Engineer: The target is a response regulator receiver domain-containing protein from Alphaproteobacteria: MMSTEEKDVVFVLDDDEAVRESLKFSLELEGYAVRTCAEGHELLKHPDLARARCLILDYRMPRMDGFEVLDCLVAQRVGVPVILITSNASDALRRRAERVGVHQVLEKPLSDGALMENIQSLLSS

The starting nanobody is: QLQLVESGGGLVQAGGSMRLSCAASRNIANFVVGWHRQAPGKQRELVAKILRDRTGYADSVKGRFTISRDNTKNTVYLQMNSLKVEDTAVYYCAAFEISLLLSYWGQGTQVTVSS

Predicted starting complex, target first:
């Protein structure tokens, strides 16, 4: 097993602890080093953010919506590839995501394997 | 909709064993399933988790607790051995459906370990 410093770092931003812990478990089994954040401000201050290869981001959060986080990442010149997950991927949301450079918008319910396939695609590019 | 029902809790002497069951109302073979516990006056903590054939445990229970599943019964188990008084808590089953990024919770079962 590679050290955590040699593994690809994936961030998960979600306001639900059970979601964060379960995604962490799933992604760690695939060989990723995972960091979880409950809030956008926690993410933006995280010391490992500059090393991140992928950020999985829930659109709806209680204190900062996902696009506020994305705008801050752009302002800080953090080029982390982003997968945005939402229950409702309207045309307006997809256009907004494209403008800020989101790699992929995934609408729930996700098809089998879709999340892992999208992460792998990001890491291959 | 997914319903989870825990059973198997009760009173046990320190050093004893107990098995908890979590029965699901539908197939959970692809879910992350975990056992959590909440002792009086403490925050809920994850104790054990399982995804397919892979498991993880809190340090406080490693070597004493074993999580397992029976896919034919849609049931996940927690075998608890060498029980200690500090294991006294309400134990909750939780299942995570990755397709919805959604967790489902049972109502809990009390485990009381007496000295």
């Amino acid at each position: 097993m590679m050290s955590t410093e040699e593994k690809d770092v994936v961030f998960v931003l979600d306001d639900d602890e059970a979601v964060r812990e379960s995604l962490k478990f799933s992604l760690e089994l695939e060989g990723y080093a995972v960091r979880t954040c409950a809030e956008g401000h926690e993410l933006l201050k995280h010391p490992d953010l500059a090393r991140a290869r992928c950020l999985i981001l829930d659109y709806r959060m209680p204190r900062m919506d996902g696009f506020e986080v994305l705008d801050c990442l752009v302002a800080q010149r953090v080029g982390v590839p982003v997968i945005l997950i939402t229950s409702n991927a309207s045309d307006a949301l997809r256009r907004r995501a494209e403008r800020v450079g989101v790699h992929q918008v995934l609408e729930k319910p996700l098809s089998d394997g879709a999340l892992m396939e999208n992460i792998q695609s990001l890491l291959s590019s | 909709q997914l319903q989870l029902v825990e059973s198997g809790g009760g009173l046990v002497q320190a050093g004893g064993s107990m098995r908890l069951s979590c029965a699901a109302s539908r197939n959970i073979a692809n879910f992350v399933v975990g056992w959590h516990r909440q002792a009086p006056g403490k925050q809920r903590e994850l104790v054990a988790k399982i995804l397919r054939d892979r498991t993880g445990y809190a340090d406080s229970v490693k070597g004493r607790f074993t999580i397992s599943r029976d896919n034919t019964k849609n049931t996940v188990y927690l075998q608890m051995n060498s029980l200690k008084v500090e294991d006294t808590a309400v134990y909750y089953c939780a299942a995570f459906e990755i397709s919805l990024l959604l967790s489902y919770w049972g109502q809990g079962t009390q485990v009381t370990v007496s000295s």

How does it sit?

Analyst: Structures and outcomes here are computed rather than measured, with each effect on binding judged from how a structure predictor rates the interface. Numbering is sequential along each chain, not by antibody convention.

The binder's Val32 in CDR1, and Lys49, Leu51 and Arg54 in CDR2, lie along the target helix bearing Ser22, Phe25 and Leu29. In CDR3, Phe96 and Ile98 meet that helix at Leu23, while Ser99, Leu100 and Leu101 follow the target's Lys108 to Leu110 loop.

Engineer: What does leucine 100 to glutamate do in CDR3?

Analyst: It scores above the start and becomes the running best. Glutamate keeps leucine's contact with target Pro109 and adds a backbone hydrogen bond to Lys108. Binder Ser103 also gains a bond to target Asp16, while binder Val32 leaves target Phe25. The new bonds may explain the gain.

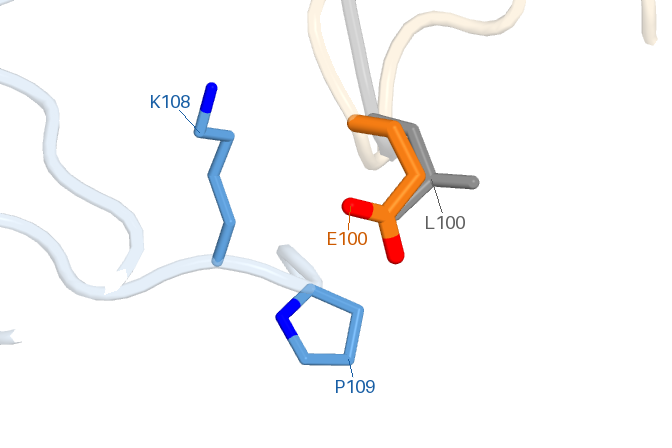
Leucine 100 to glutamate beside target Lys108 and Pro109, with the old side chain gray, the new orange and target residues blue. Dashes in these pictures mark polar contacts in a single prediction; only those that persist from model to model count as bonds in the text.

Engineer: And leucine 51 to phenylalanine in CDR2, with leucine 101 to proline in CDR3?

Analyst: That is predicted to bind far worse. The leucines touched target Phe25, Leu29 and Ile85, and the variant has no reliable placement. Proline could distort the loop, or phenylalanine could crowd the helix.

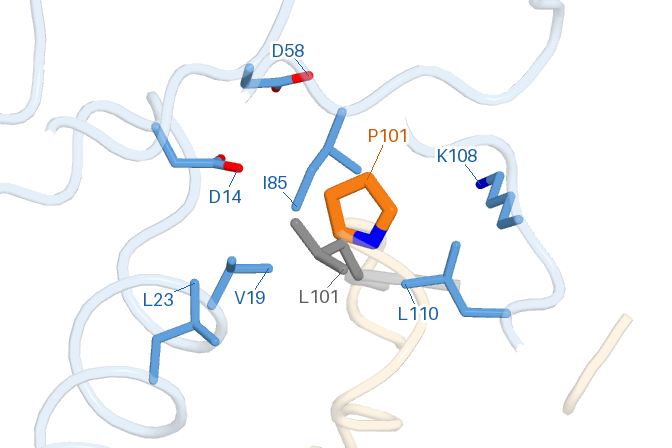
Leucine 101 to proline, with target Ile85 and Lys108.

Engineer: Phenylalanine 31 to tyrosine, in CDR1?

Analyst: It scores about level and is not kept. Neither ring touches the target consistently, which may be why the hydroxyl matters little.

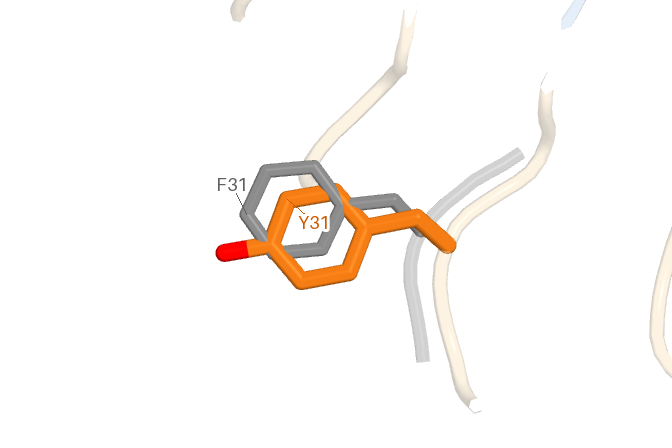
Phenylalanine 31 to tyrosine, with no target residue near enough to draw.

Engineer: What about glutamate 100 to glutamine plus serine 103 to lysine, both in CDR3?

Analyst: The pair underperforms badly in silico. The old residues bonded to target Lys108 and Asp16, and the new arrangement is too uncertain to read. Lysine might seem suited to an aspartate, but its length may not fit where serine does.

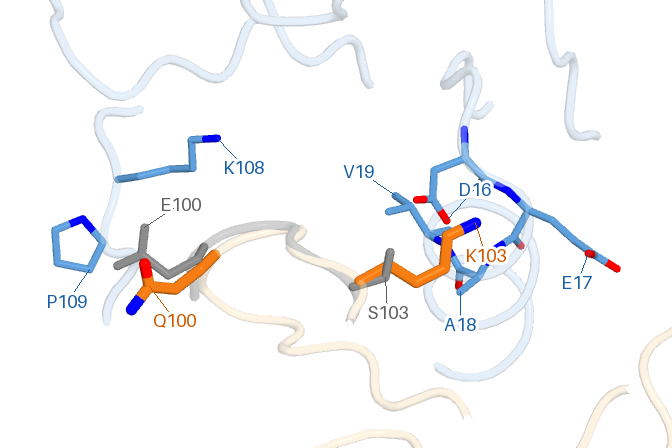
Glutamate 100 to glutamine and serine 103 to lysine, overlaid on the earlier pose near target Asp16 and Lys108.

Engineer: Glycine 56 to phenylalanine, in CDR2?

Analyst: It is inferior by the score. The ring rests on target Phe25, which glycine only grazed, but binder Ile98 loses target Leu23. Added bulk may shift the binder, trading one contact for another.

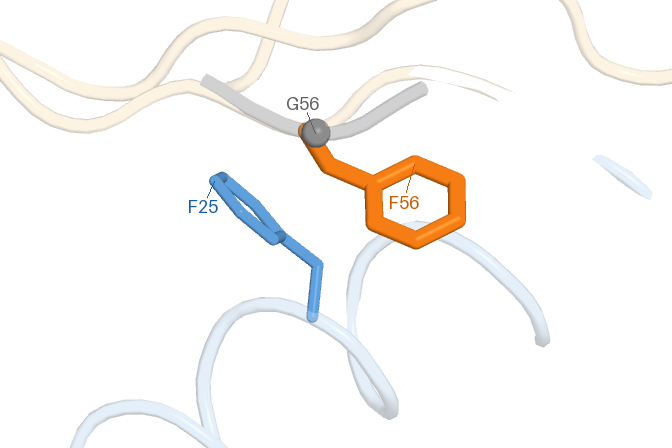
Glycine 56 to phenylalanine beside target Phe25.

Engineer: How does valine 32 to leucine fare in CDR1?

Analyst: It scores far below the running best. Valine sat against target Ser22, whereas the leucine variant cannot be placed with confidence. The space beside the helix is probably too tight for a longer side chain.

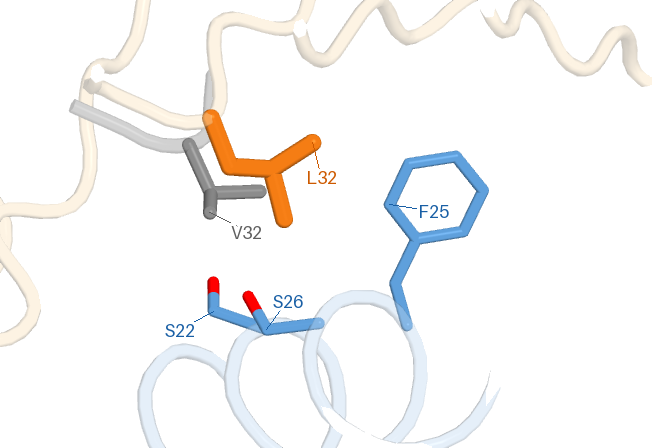
Valine 32 to leucine, with target Ser22, Phe25 and Ser26.

Engineer: Serine 99 to aspartate, in CDR3?

Analyst: Predicted binding is far worse. The backbone hydrogen bond with target Leu110 survives, but packing there goes, and the carboxylate lies near target Asp112. Repulsion on such a short side chain is a plausible cause.

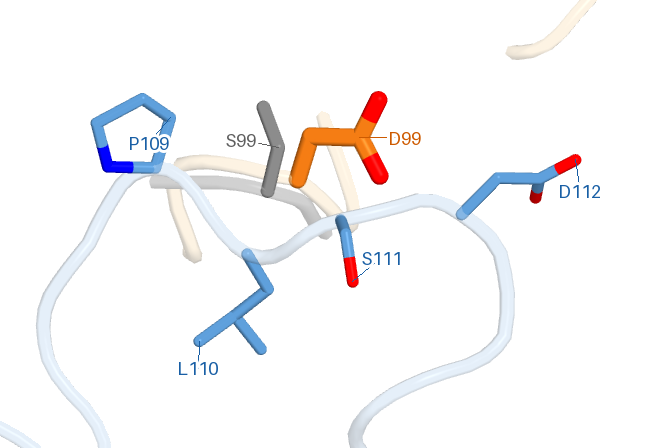
Serine 99 to aspartate, with target Leu110 and Asp112.

Engineer: Suppose phenylalanine 31 to tyrosine comes with glutamate 100 to leucine and leucine 101 to tyrosine?

Analyst: That step is superior by the score, and all three changes carry forward. Where Leu101 touched only target Ile85, Tyr101 also reaches target Val19, Leu23, Ile56, Lys108, Leu110 and Leu115, and hydrogen bonds to Asp14. A ring tipped with a hydroxyl suits this largely hydrophobic pocket with an acidic partner, although its effect is not isolated.

Binder Leu100 stays on target Pro109 and takes over the backbone bond to Leu110 from binder Ser99. Tyr31 still has no steady contact, while framework Leu46 and Trp105 gain bonds to target Glu17 and Asp16.

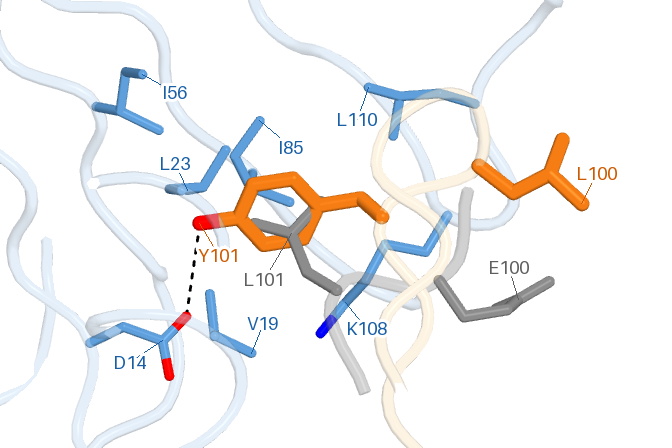
Leucine 101 to tyrosine and glutamate 100 to leucine, with target Asp14, Ile56, Ile85 and Leu110.

Engineer: Arginine 54 to valine in CDR2, with tyrosine 101 to leucine and leucine 102 to threonine in CDR3?

Analyst: This scores below the new running best. Val54 adds target Phe25 to its Leu29 contact, but Leu101 retains only target Ile85, and Thr102 gives up target Pro109. The emptier pocket may contribute.

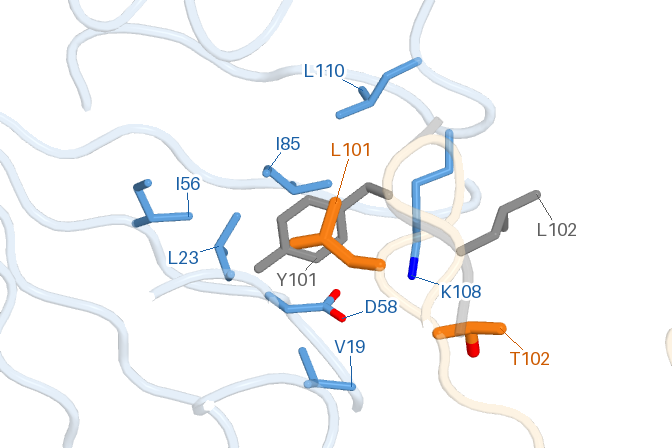
Tyrosine 101 to leucine and leucine 102 to threonine, with target Val19 and Ile85.

Engineer: Leucine 100 to threonine and tyrosine 101 to arginine?

Analyst: Together they are far inferior by the score. The old pair held target Pro109 and the pocket, and no dependable pose emerges without them. Burying arginine's charge among hydrophobic residues could be costly.

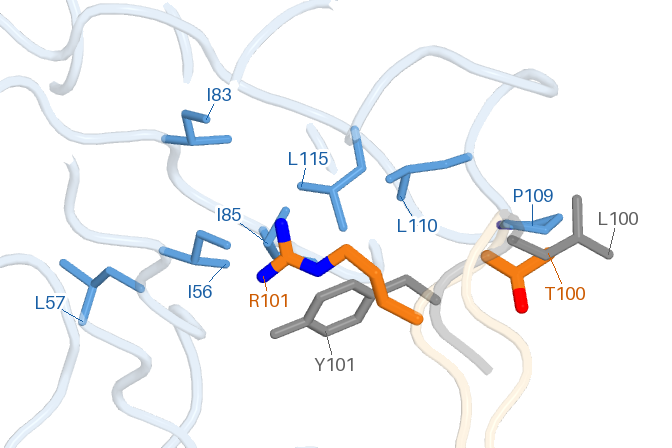
Tyrosine 101 to arginine and leucine 100 to threonine, overlaid on the earlier pose near target Ile56, Ile85 and Pro109.

Engineer: What of glycine 56 to aspartate in CDR2, with isoleucine 98 to valine in CDR3?

Analyst: It underperforms in silico. Asp56 settles against target Phe25, and the shorter Val98 touches target Ser26 instead of Leu23. Binder Lys49 gains a salt bridge to target Glu21, so the contacts do not clearly explain the drop.

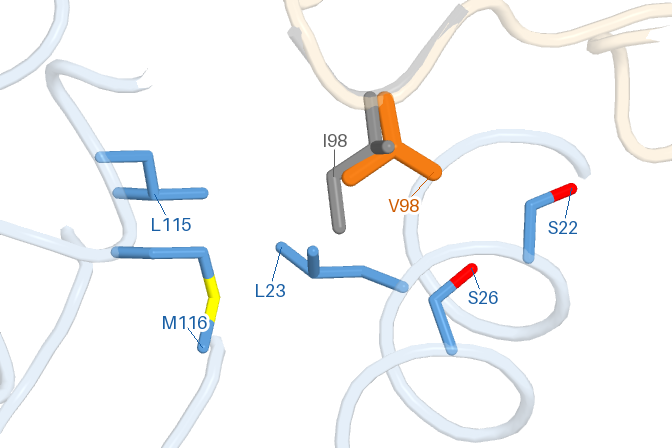
Isoleucine 98 to valine, with target Leu23 and Ser26.

Engineer: Tyrosine 101 to leucine with leucine 102 to glutamate?

Analyst: That scores far below the running best. Leu101 reaches just target Asp58 and Ile85, Glu102 loses target Pro109, and binder His36 and Leu46 lose their bonds to target Glu17. Reduced hydrophobic packing may loosen the wider interface.

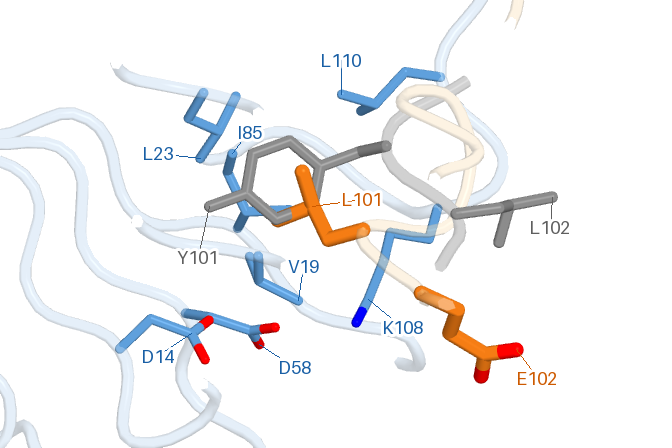
Tyrosine 101 to leucine and leucine 102 to glutamate, with target Val19, Asp58 and Ile85.

Engineer: Isoleucine 98 to glutamate with serine 99 to glutamine?

Analyst: The pair is predicted to bind better and joins the running best. Position 98 moves from target Leu23 to Leu115. Ser99 had been only brushing the target loop, whereas Gln99 lies against its Leu110 and regains the backbone bond from binder Leu100. Longer polar side chains may pack with their stems while leaving their tips in water, but neither change can be credited alone. Binder Tyr101 loses its bond to target Asp14, suggesting that bond is dispensable.

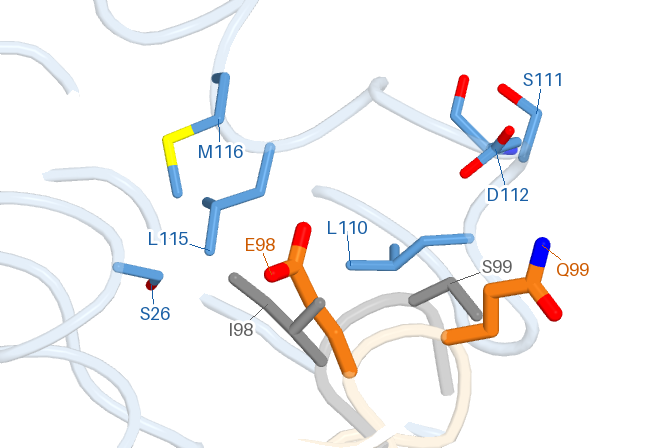
Isoleucine 98 to glutamate and serine 99 to glutamine near target Leu110 and Leu115, with the old binder overlaid on the new pose.

Engineer: Leucine 51 to isoleucine and arginine 54 to phenylalanine in CDR2, plus serine 103 to phenylalanine in CDR3?

Analyst: They underperform heavily in silico. The CDR2 positions keep target Phe25 and Leu29. Phe103 trades the bond to target Asp16 for packing on Ala18, Val19 and Ser22, and framework His36 and Arg44 lose contacts with target Glu17. Disturbing that acidic patch may outweigh the added packing.

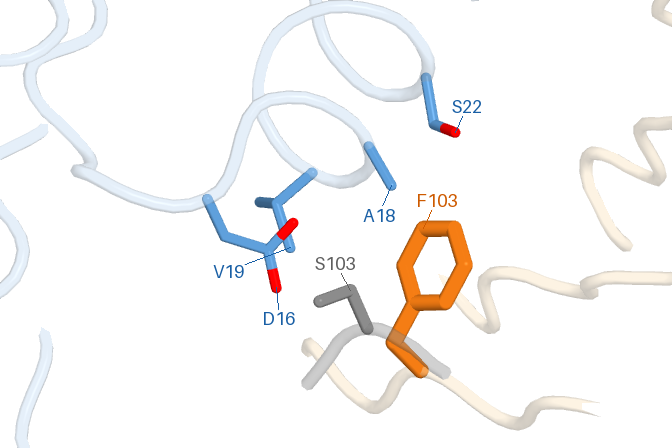
Serine 103 to phenylalanine, with target Asp16, Ala18, Val19 and Ser22.

Engineer: Arginine 54 to valine alone?

Analyst: The score is essentially unchanged, so arginine stays. Valine keeps target Leu29 and adds Phe25, suggesting a tolerant position. Its earlier CDR3 companions probably caused that step's loss.

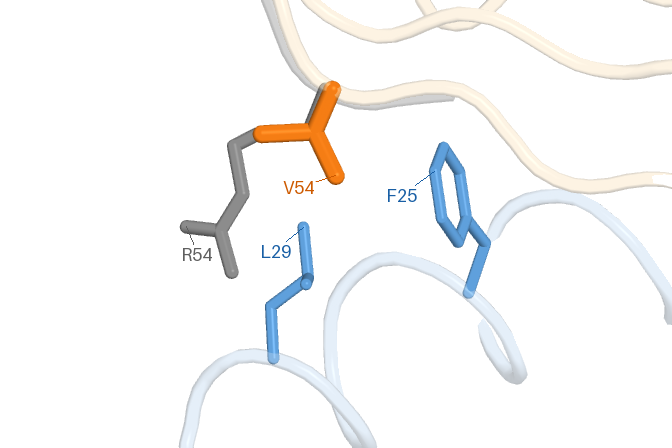
Arginine 54 to valine beside target Phe25 and Leu29.

Engineer: Arginine 54 to leucine, glutamine 99 to glutamate and leucine 100 to glutamine?

Analyst: They score roughly even with the running best and are not kept. Leu54 retains target Leu29, while Gln100 only skims target Pro109. Glu99 keeps the backbone bond to target Leu110 but approaches Asp112. Its extra length may ease the repulsion suspected for aspartate, though the surrounding sequence differs too.

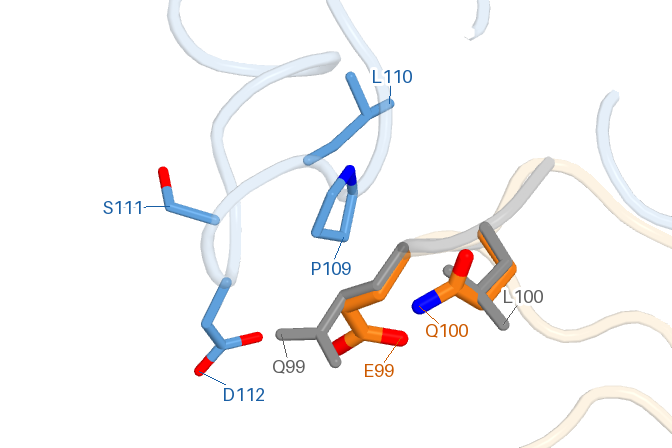
Glutamine 99 to glutamate and leucine 100 to glutamine, with target Pro109, Leu110 and Asp112.

Engineer: Serine 103 to isoleucine?

Analyst: It is predicted to bind worse. Isoleucine touches target Ala18 and Val19 but has no hydroxyl for Asp16, and binder His36 and Arg44 again lose contacts with target Glu17. This isolated change suggests the site prefers a small hydrogen bond donor.

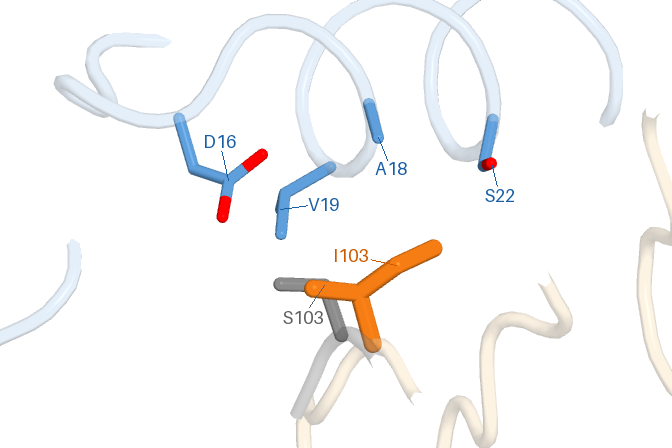
Serine 103 to isoleucine, with target Asp16, Ala18 and Val19.

Engineer: Which design ranks highest overall?

Analyst: The one carrying Tyr31, Glu98, Gln99 and Tyr101, which scores far above the start: QLQLVESGGGLVQAGGSMRLSCAASRNIANYVVGWHRQAPGKQRELVAKILRDRTGYADSVKGRFTISRDNTKNTVYLQMNSLKVEDTAVYYCAAFEEQLYLSYWGQGTQVTVSS

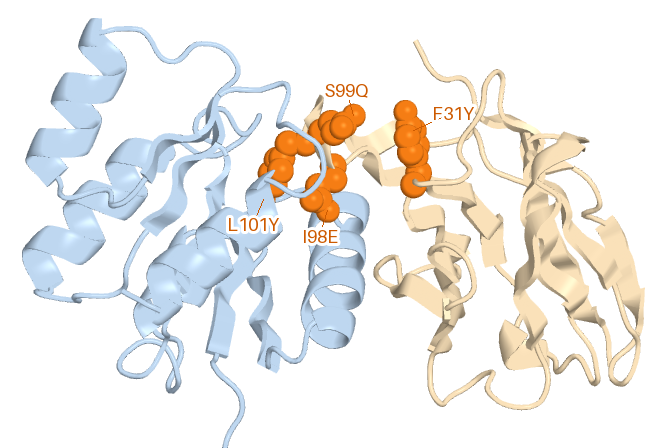
The final complex, with the target pale blue, the binder pale orange and side chains differing from the start as orange spheres.

Engineer: So what does this target want from a binder?

Analyst: The predictions favor an interface led by CDR3: tyrosine at 101 filling the pocket around target Ile56 and Ile85, Phe96 against the helix, and Glu98 paired with Gln99 at target Leu115 and Leu110. They also favor a small, polar Ser103 which, with framework His36, Arg44 and Trp105, meets target Asp16 and Glu17. Along the helix, binder position 32 suits compact valine, while 54 tolerates variety.

They disfavor leucine at 32, phenylalanine at 56, aspartate at 99 and bulk at 103. Every combination that removes Tyr101 also scores lower.